# Binder replacements against a viral ferritin/DPS domain protein

The target was a ferritin/DPS domain-containing protein from a viral metagenome, and the sequence used may represent a single domain of it.

Target sequence: MEEDKLIEYYLGLLGQIKLYHWSVMKYSKHVALDNLHSNLSDNIDKFVECYIGKYNKQPLPIFTINTTATSYTANIIGYLETQRENLKKIRNQLAKSTDLQNIIDEMTGNINQAVYLIKLE

Starting 66-residue minibinder: GEINISAVLIGPDAALIIINEDDKLTILSAKVRIVDDDLVVDFTYKKHVYRNIFYKDGTEIMERIQ

Here is the predicted structure of the unmutated complex.
Amino acid sequence: MEEDKLIEYYLGLLGQIKLYHWSVMKYSKHVALDNLHSNLSDNIDKFVECYIGKYNKQPLPIFTINTTATSYTANIIGYLETQRENLKKIRNQLAKSTDLQNIIDEMTGNINQAVYLIKLE
Amino acid sequence: GEINISAVLIGPDAALIIINEDDKLTILSAKVRIVDDDLVVDFTYKKHVYRNIFYKDGTEIMERIQ
Repeated sequence: MEEDKLIEYYLGLLGQIKLYHWSVMKYSKHVALDNLHSNLSDNIDKFVECYIGKYNKQPLPIFTINTTATSYTANIIGYLETQRENLKKIRNQLAKSTDLQNIIDEMTGNINQAVYLIKLE
Repeated sequence: GEINISAVLIGPDAALIIINEDDKLTILSAKVRIVDDDLVVDFTYKKHVYRNIFYKDGTEIMERIQ
């Protein structure tokens, strides 16, 4: 099992949101993305810790992650919508882990709120 | 047993493959290729080769190809 790939995904998501936060020119989007980054950081930390504890993954294997982020901001909303679909797929694979599913649902809610705030003027 | 497989795009050329077989989770990575404006991901799991195609209209399909 390669839990390193899930961790790589989550850290890539956080990195991309932080880069969007620095790249946007409107203050309202800047704040919305900052709040999203902070909330997802807490959600991801809890998810990973609960996953490790639930499945007895201590100690973690030694691995190195590679992530990319782009300053290309043409479609932040489209990016966030894609991440909701990605989280839904992860959620559906955790059918007997409702505790982990609840954390993903919080992540989805935080993304929904950010999409709303970004669309405001 | 029962197997469920999902492909998740995690970067411009990379995908996460999430496999649940009999409540055991396996997570793989695979490279993404562009074929006629579609995104194609091939991966191997337990002697079988699978392909996931992300079409530009937003639909996707996964099939065993070997």

The target site comprised two helical stretches, Glu2 to Tyr9 and Thr82 to Leu94, together with loop residues Thr68, Thr70, Ser71, Tyr72 and Lys96. All structures and effects described here were predicted, and none was measured. Each variant was made from the best design at that point, called the template, and all replacements were in the binder.

## 1. Leu9Gln

Leu9 lay in strand 1 of the starting design, which could not be placed reliably on the target, so its contacts were unknown. Swapped into the template, Leu9Gln left predicted binding about the same. Exchanging a hydrocarbon side chain for an amide did not settle the pose, and the template was retained.

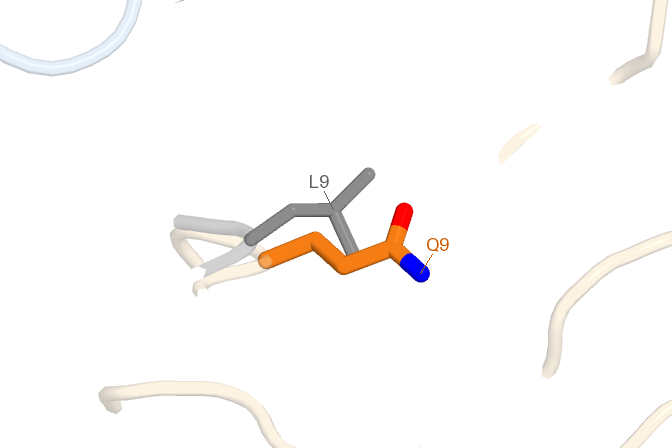
Leu9Gln, with the old side chain gray and the new one orange; target residues, blue in the close-ups, are too distant to appear here. The close-ups each come from a single predicted structure, whose polar contacts are dashed; only those that persist from model to model count as bonds in the text.

## 2. Ile18Ser and Leu25Tyr

Ile18 in strand 2 and Leu25 in strand 3 had no assignable contacts. Together, Ile18Ser and Leu25Tyr made predicted binding weaker. Both added hydroxyl groups at aliphatic positions, but the pose remained too uncertain to suggest a cause.

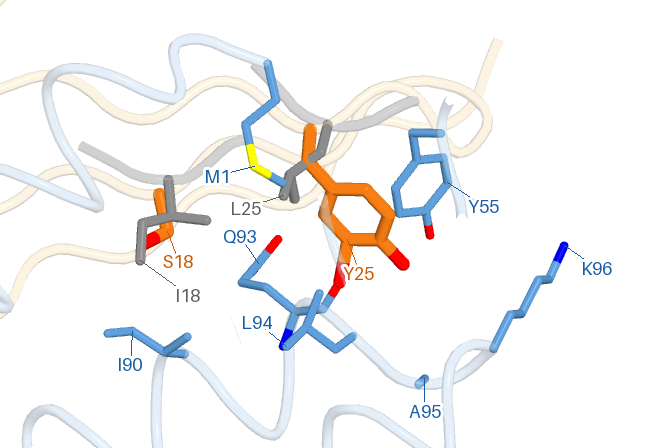
Ile18Ser and Leu25Tyr, with target residues including Ile90, Gln93, Leu94 and Lys96.

## 3. Ile19Ala

Ile19 lay in strand 2, its partners likewise unknown. Carrying Ile19Ala, the modelled complex appeared as stable as the template. The smaller side chain did not clarify the binder's placement and was not kept.

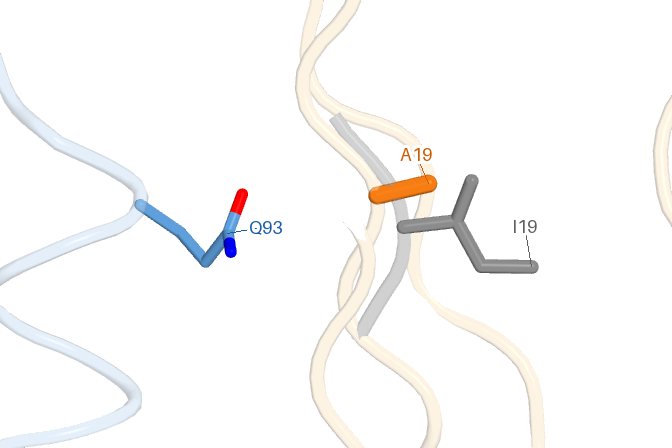
Ile19Ala, with target Gln93.

## 4. Ile18Val and Ser29Leu

Neither Ile18 nor Ser29, in strand 3, had defined contacts. Introduced into the template, Ile18Val and Ser29Leu impaired predicted binding. One shortened an aliphatic side chain and the other replaced a hydroxyl with hydrophobic bulk, but no dependable pose emerged to explain the loss.

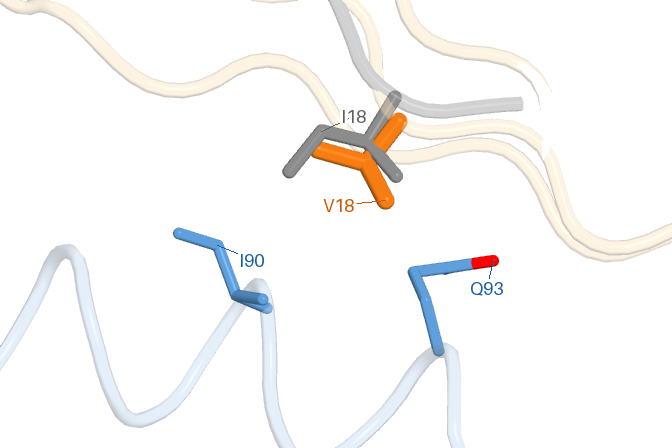
Ile18Val, with target Ile90 and Gln93.

## 5. Ile10Val

Ile10 belonged to strand 1 and had no established partner. Ile10Val made computed binding essentially no different. This conservative replacement preserved beta branching, left the pose unresolved and was set aside.

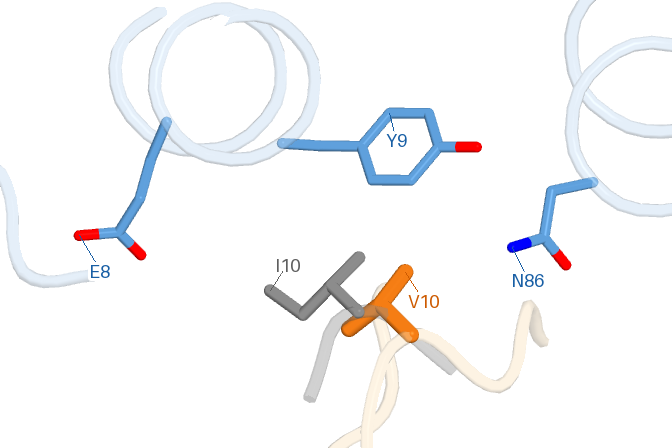
Ile10Val, with target Glu8, Tyr9 and Asn86.

## 6. Pro12Gln

Pro12 occupied the loop after strand 1, with undetermined contacts. With Pro12Gln, the modelled complex appeared about as stable as the template. Removing proline's backbone constraint gave no reliable placement, and the template was unchanged.

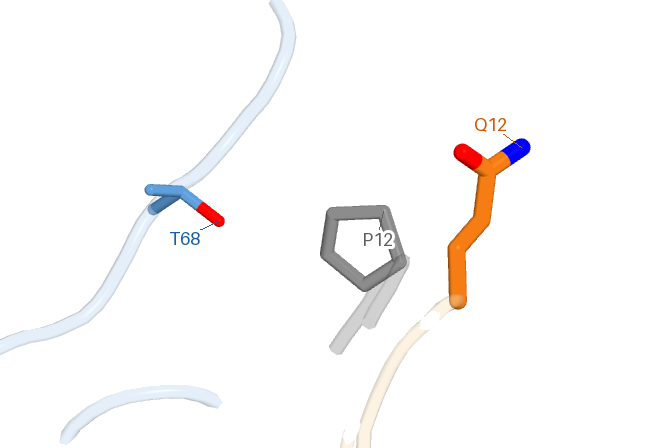
Pro12Gln, with target Thr68.

## 7. Leu16Ile and Ser29Ile

Leu16 in strand 2 and Ser29 in strand 3 had no known partners. Swapped into the template, Leu16Ile and Ser29Ile reduced predicted binding. Beta-branched residues generally suit strands, but the pose stayed uncertain and the decline was unexplained.

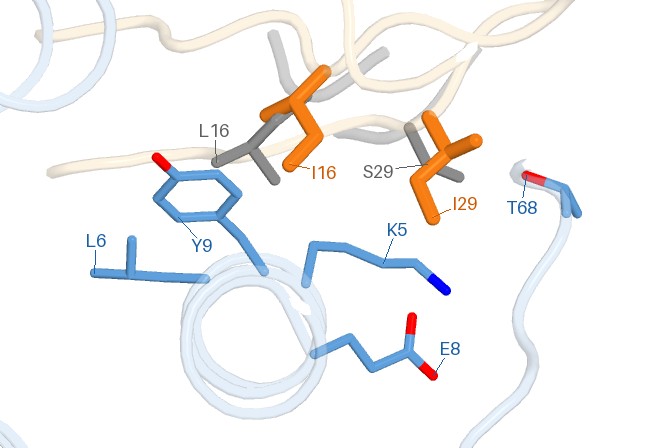
Leu16Ile and Ser29Ile, with target Lys5, Leu6, Glu8, Tyr9 and Thr68.

## 8. Ser6Ala

Ser6 sat in strand 1, also without defined contacts. Ser6Ala made predicted binding stronger, and this variant became the template.

The binder could now be placed with confidence, with Ala6 resting against target Gln93. A methyl group may have fitted against the aliphatic part of the glutamine better than a hydroxyl, which is costly to bury without a hydrogen-bond partner.

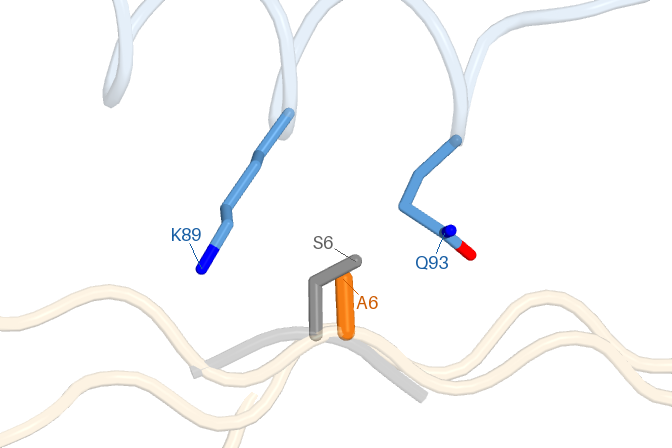
Ser6Ala, with target Lys89 and Gln93.

## 9. Asp23Val

Asp23, in a binder loop, lay against target Lys96 and formed a salt bridge with it. Carrying Asp23Val, the modelled complex appeared less stable than the template. The pose became uncertain again. Valine could not pair with the lysine's charge and may also have suited the loop's shape less well.

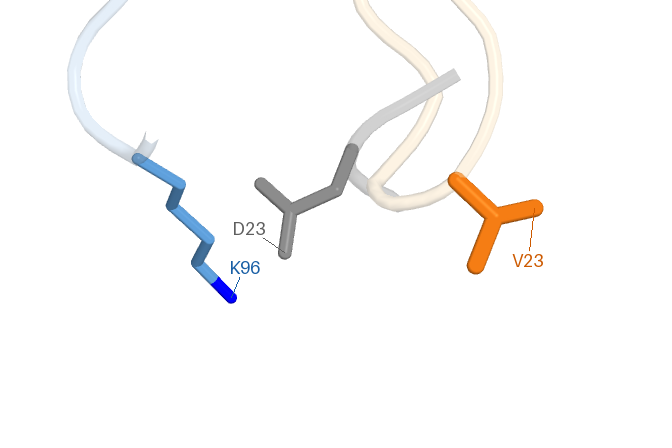
Asp23Val, with target Lys96.

## 10. Leu16Ala

Leu16 packed against Lys5, Leu6 and Tyr9 on the target's N-terminal helix. Placed in the template, Leu16Ala impaired predicted binding. No reliable pose remained. Alanine was probably too short to cover the nonpolar surface those three side chains offered.

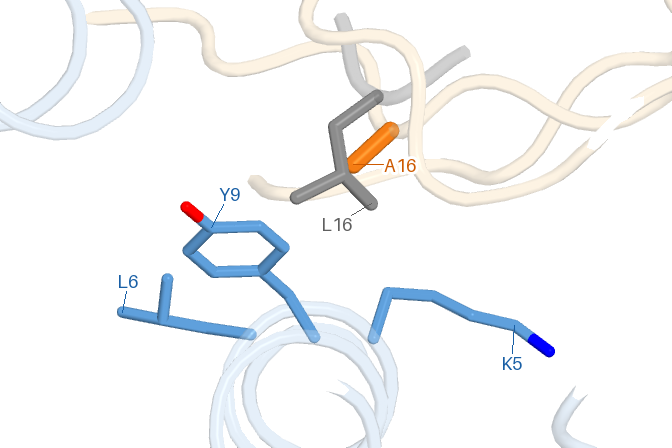
Leu16Ala, with target Lys5, Leu6 and Tyr9.

## 11. Asp23Pro and Glu60Val

Asp23 formed a salt bridge with target Lys96, and Glu60 in strand 7 formed another with target Lys89. Asp23Pro and Glu60Val made predicted binding much weaker. The binder lost its defined placement, plausibly because both lysines lost their acidic partners, although proline may also have distorted the loop. The two contributions could not be separated.

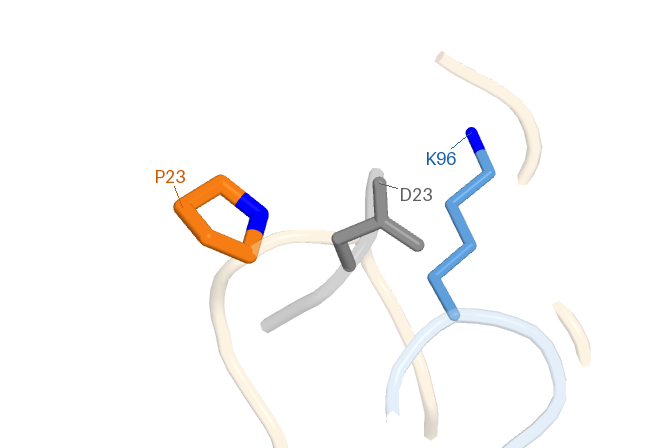
Asp23Pro, with target Lys96.

## 12. Ile5Ala

Ile5, in strand 1, only grazed target Gln93. With Ile5Ala, the modelled complex appeared as stable as the template. Ala5 made the same marginal contact, while binder Leu25 gained packing against target Leu94. The larger side chain apparently added little to the interface, and the replacement was not carried forward.

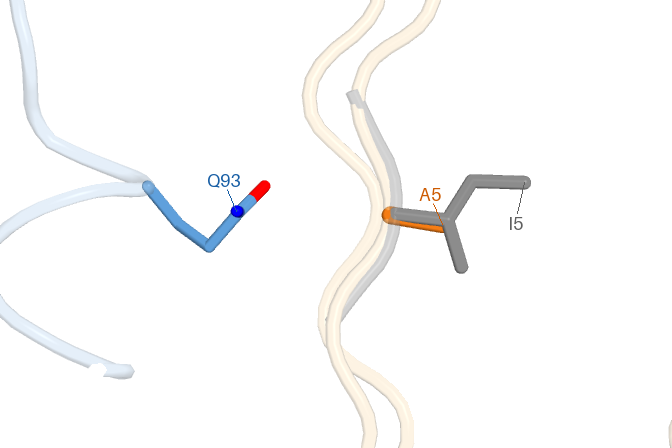
Ile5Ala, with target Gln93.

## 13. Ala6Asn and Leu9Asn

In strand 1, Ala6 rested against target Gln93, and Leu9 made a backbone hydrogen bond to target Asn86. Swapped into the template, Ala6Asn and Leu9Asn severely impaired predicted binding. Contacts could no longer be assigned. Asparagine has a low strand propensity and may have unsettled strand 1 or crowded position 6, but neither replacement was tested alone.

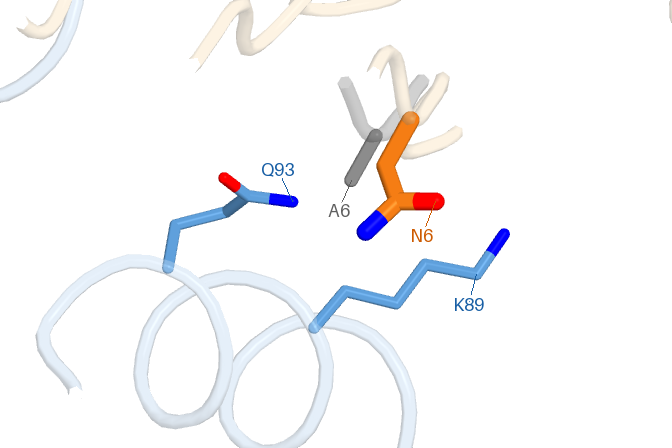
Ala6Asn, with target Lys89 and Gln93.

## 14. Gly11Arg and Ser29Tyr

Gly11, in strand 1, lightly touched target Thr68 and Thr70, while Ser29 lay against target Lys5. Gly11Arg and Ser29Tyr made computed binding stronger, and both entered the template.

Arg11 only brushed target Thr70 and Tyr72. Tyr29 kept the Lys5 contact and added a hydrogen bond to target Glu8, and binder Ile27 gained a backbone hydrogen bond to Lys5. Meanwhile, binder Leu16 and Ile27 lost their packing against target Leu6, and Asp23 lost its salt bridge. Tyrosine plausibly suited this helix by offering a ring to the lysine's chain and a hydroxyl to the glutamate, though the gain could be assigned only to the pair.

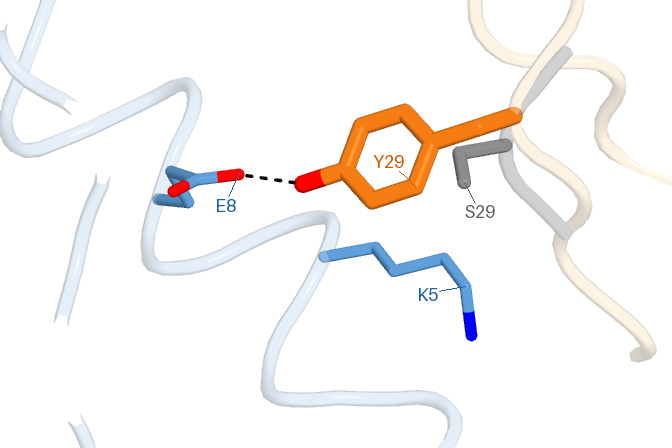
Ser29Tyr, with target Lys5 and Glu8.

## 15. Asn4Glu and Tyr29Glu

Asn4, in strand 1, made slight contact with target Gln93, and Tyr29 engaged target Lys5 and Glu8. Carrying Asn4Glu and Tyr29Glu, the modelled complex appeared less stable than the template.

Glu4 remained peripheral, grazing target Asn92 and Gln93. Glu29 packed against Lys5 and formed a salt bridge with it, but brought negative charge close to Glu8. Binder Ile27 lost its backbone hydrogen bonds to target Glu2 and Lys5 and its packing against Lys5, although it and Leu16 regained contact with target Leu6. Repulsion and the lost hydrogen bonds may have outweighed the new salt bridge.

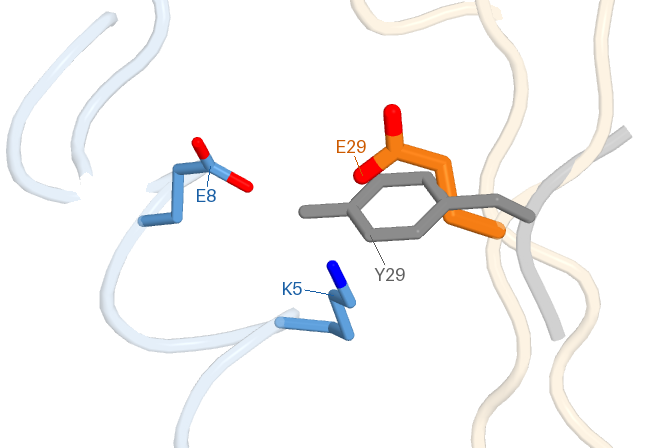
Tyr29Glu, with target Lys5 and Glu8.

## 16. Val8Leu

Val8, in strand 1, packed against target Asn86 and Lys89. Introduced into the template, Val8Leu greatly boosted predicted binding and was carried forward.

Leu8 kept both contacts and also reached target Ile90, while binder Ala6 gained packing against Lys89. The longer side chain probably filled hydrophobic space beyond valine's reach and seated the strand more snugly along the helix.

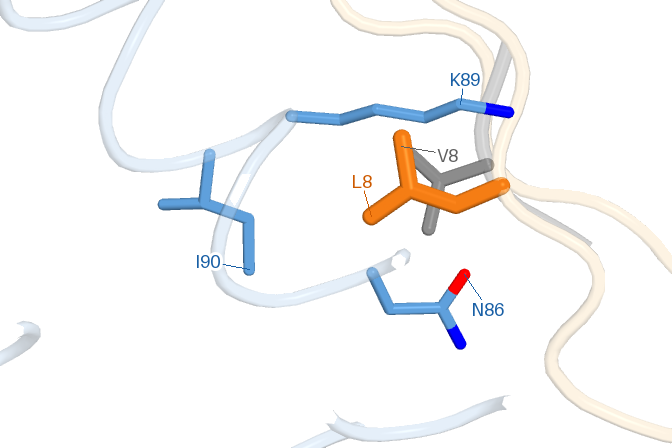
Val8Leu, with target Asn86, Lys89 and Ile90.

## 17. Asp23Ala

Asp23 still lay against target Lys96, though without a salt bridge. Asp23Ala made predicted binding much weaker. The binder could no longer be placed reliably. That contact alone did not explain so large a loss, which suggested that aspartate also supported the loop's shape or attracted the lysine at longer range.

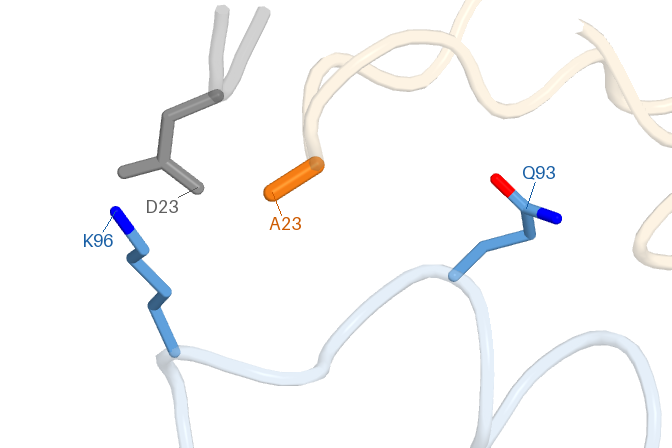
Asp23Ala, overlaid on the template's pose, with target Gln93 and Lys96.

## 18. Leu16Arg and Phe54Trp

Leu16 now only skimmed target Lys5 and Tyr9, and Phe54, in strand 6, just reached target Lys89. With Leu16Arg and Phe54Trp, the modelled complex appeared far less stable than the template. No dependable pose was obtained. Arginine may have been repelled by Lys5, or either larger residue may have disturbed the binder's own packing, but the marginal contacts left the cause open.

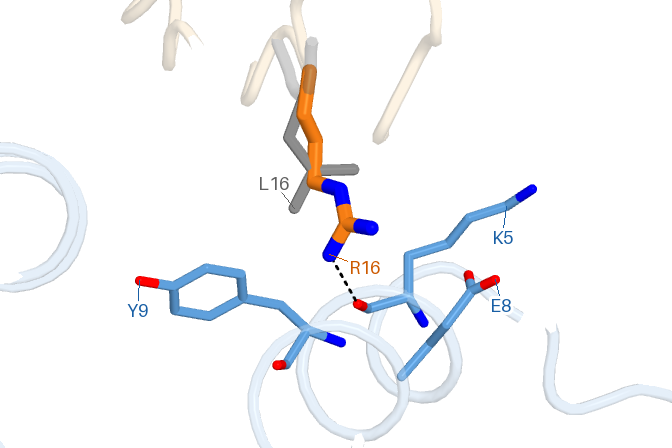
Leu16Arg, with target Lys5, Glu8 and Tyr9.

## Final design and the target's preferences

Variant 16 was the best overall. It combined Ser6Ala, Val8Leu, Gly11Arg and Ser29Tyr, had a confidently modelled interface and was predicted to bind far better than the starting design.

Final sequence: GEINIAALLIRPDAALIIINEDDKLTILYAKVRIVDDDLVVDFTYKKHVYRNIFYKDGTEIMERIQ

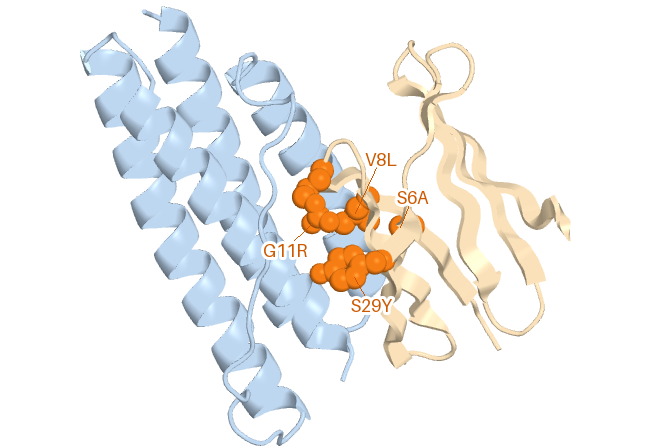
The final complex, with the target pale blue, the binder pale orange and the side chains that differ from the start as orange spheres.

The predictions favored a binder with strand 1 laid along the target helix spanning Asn86 to Gln93. The clearest gains came from a small nonpolar alanine at position 6 and a leucine at position 8 long enough to reach target Ile90. Binder Ala7 and Leu9 supplied backbone hydrogen bonds to target Lys89 and Asn86, while binder Ile18 and Asn20 engaged Gln93.

At the target's N-terminal helix, the favored design placed Ile10 against Tyr9, Ile27 against Glu2 and Lys5 with backbone hydrogen bonds, and Tyr29 against Lys5 with a hydrogen bond to Glu8. Leucine, isoleucine and glutamate at position 29 each appeared in variants with weaker predicted binding, although that position was never changed alone. Binder Arg11 and Pro12 covered the target loop around Thr70, and the acidic Asp23 and Glu60 faced target Lys96 and Lys89, respectively.

The predictions argued most directly against replacing Asp23 with a nonpolar residue or shortening Leu16 to alanine. Less conclusively, paired replacements argued against asparagine at positions 6 and 9, loss of the acid at position 60, and arginine at position 16 combined with tryptophan at position 54.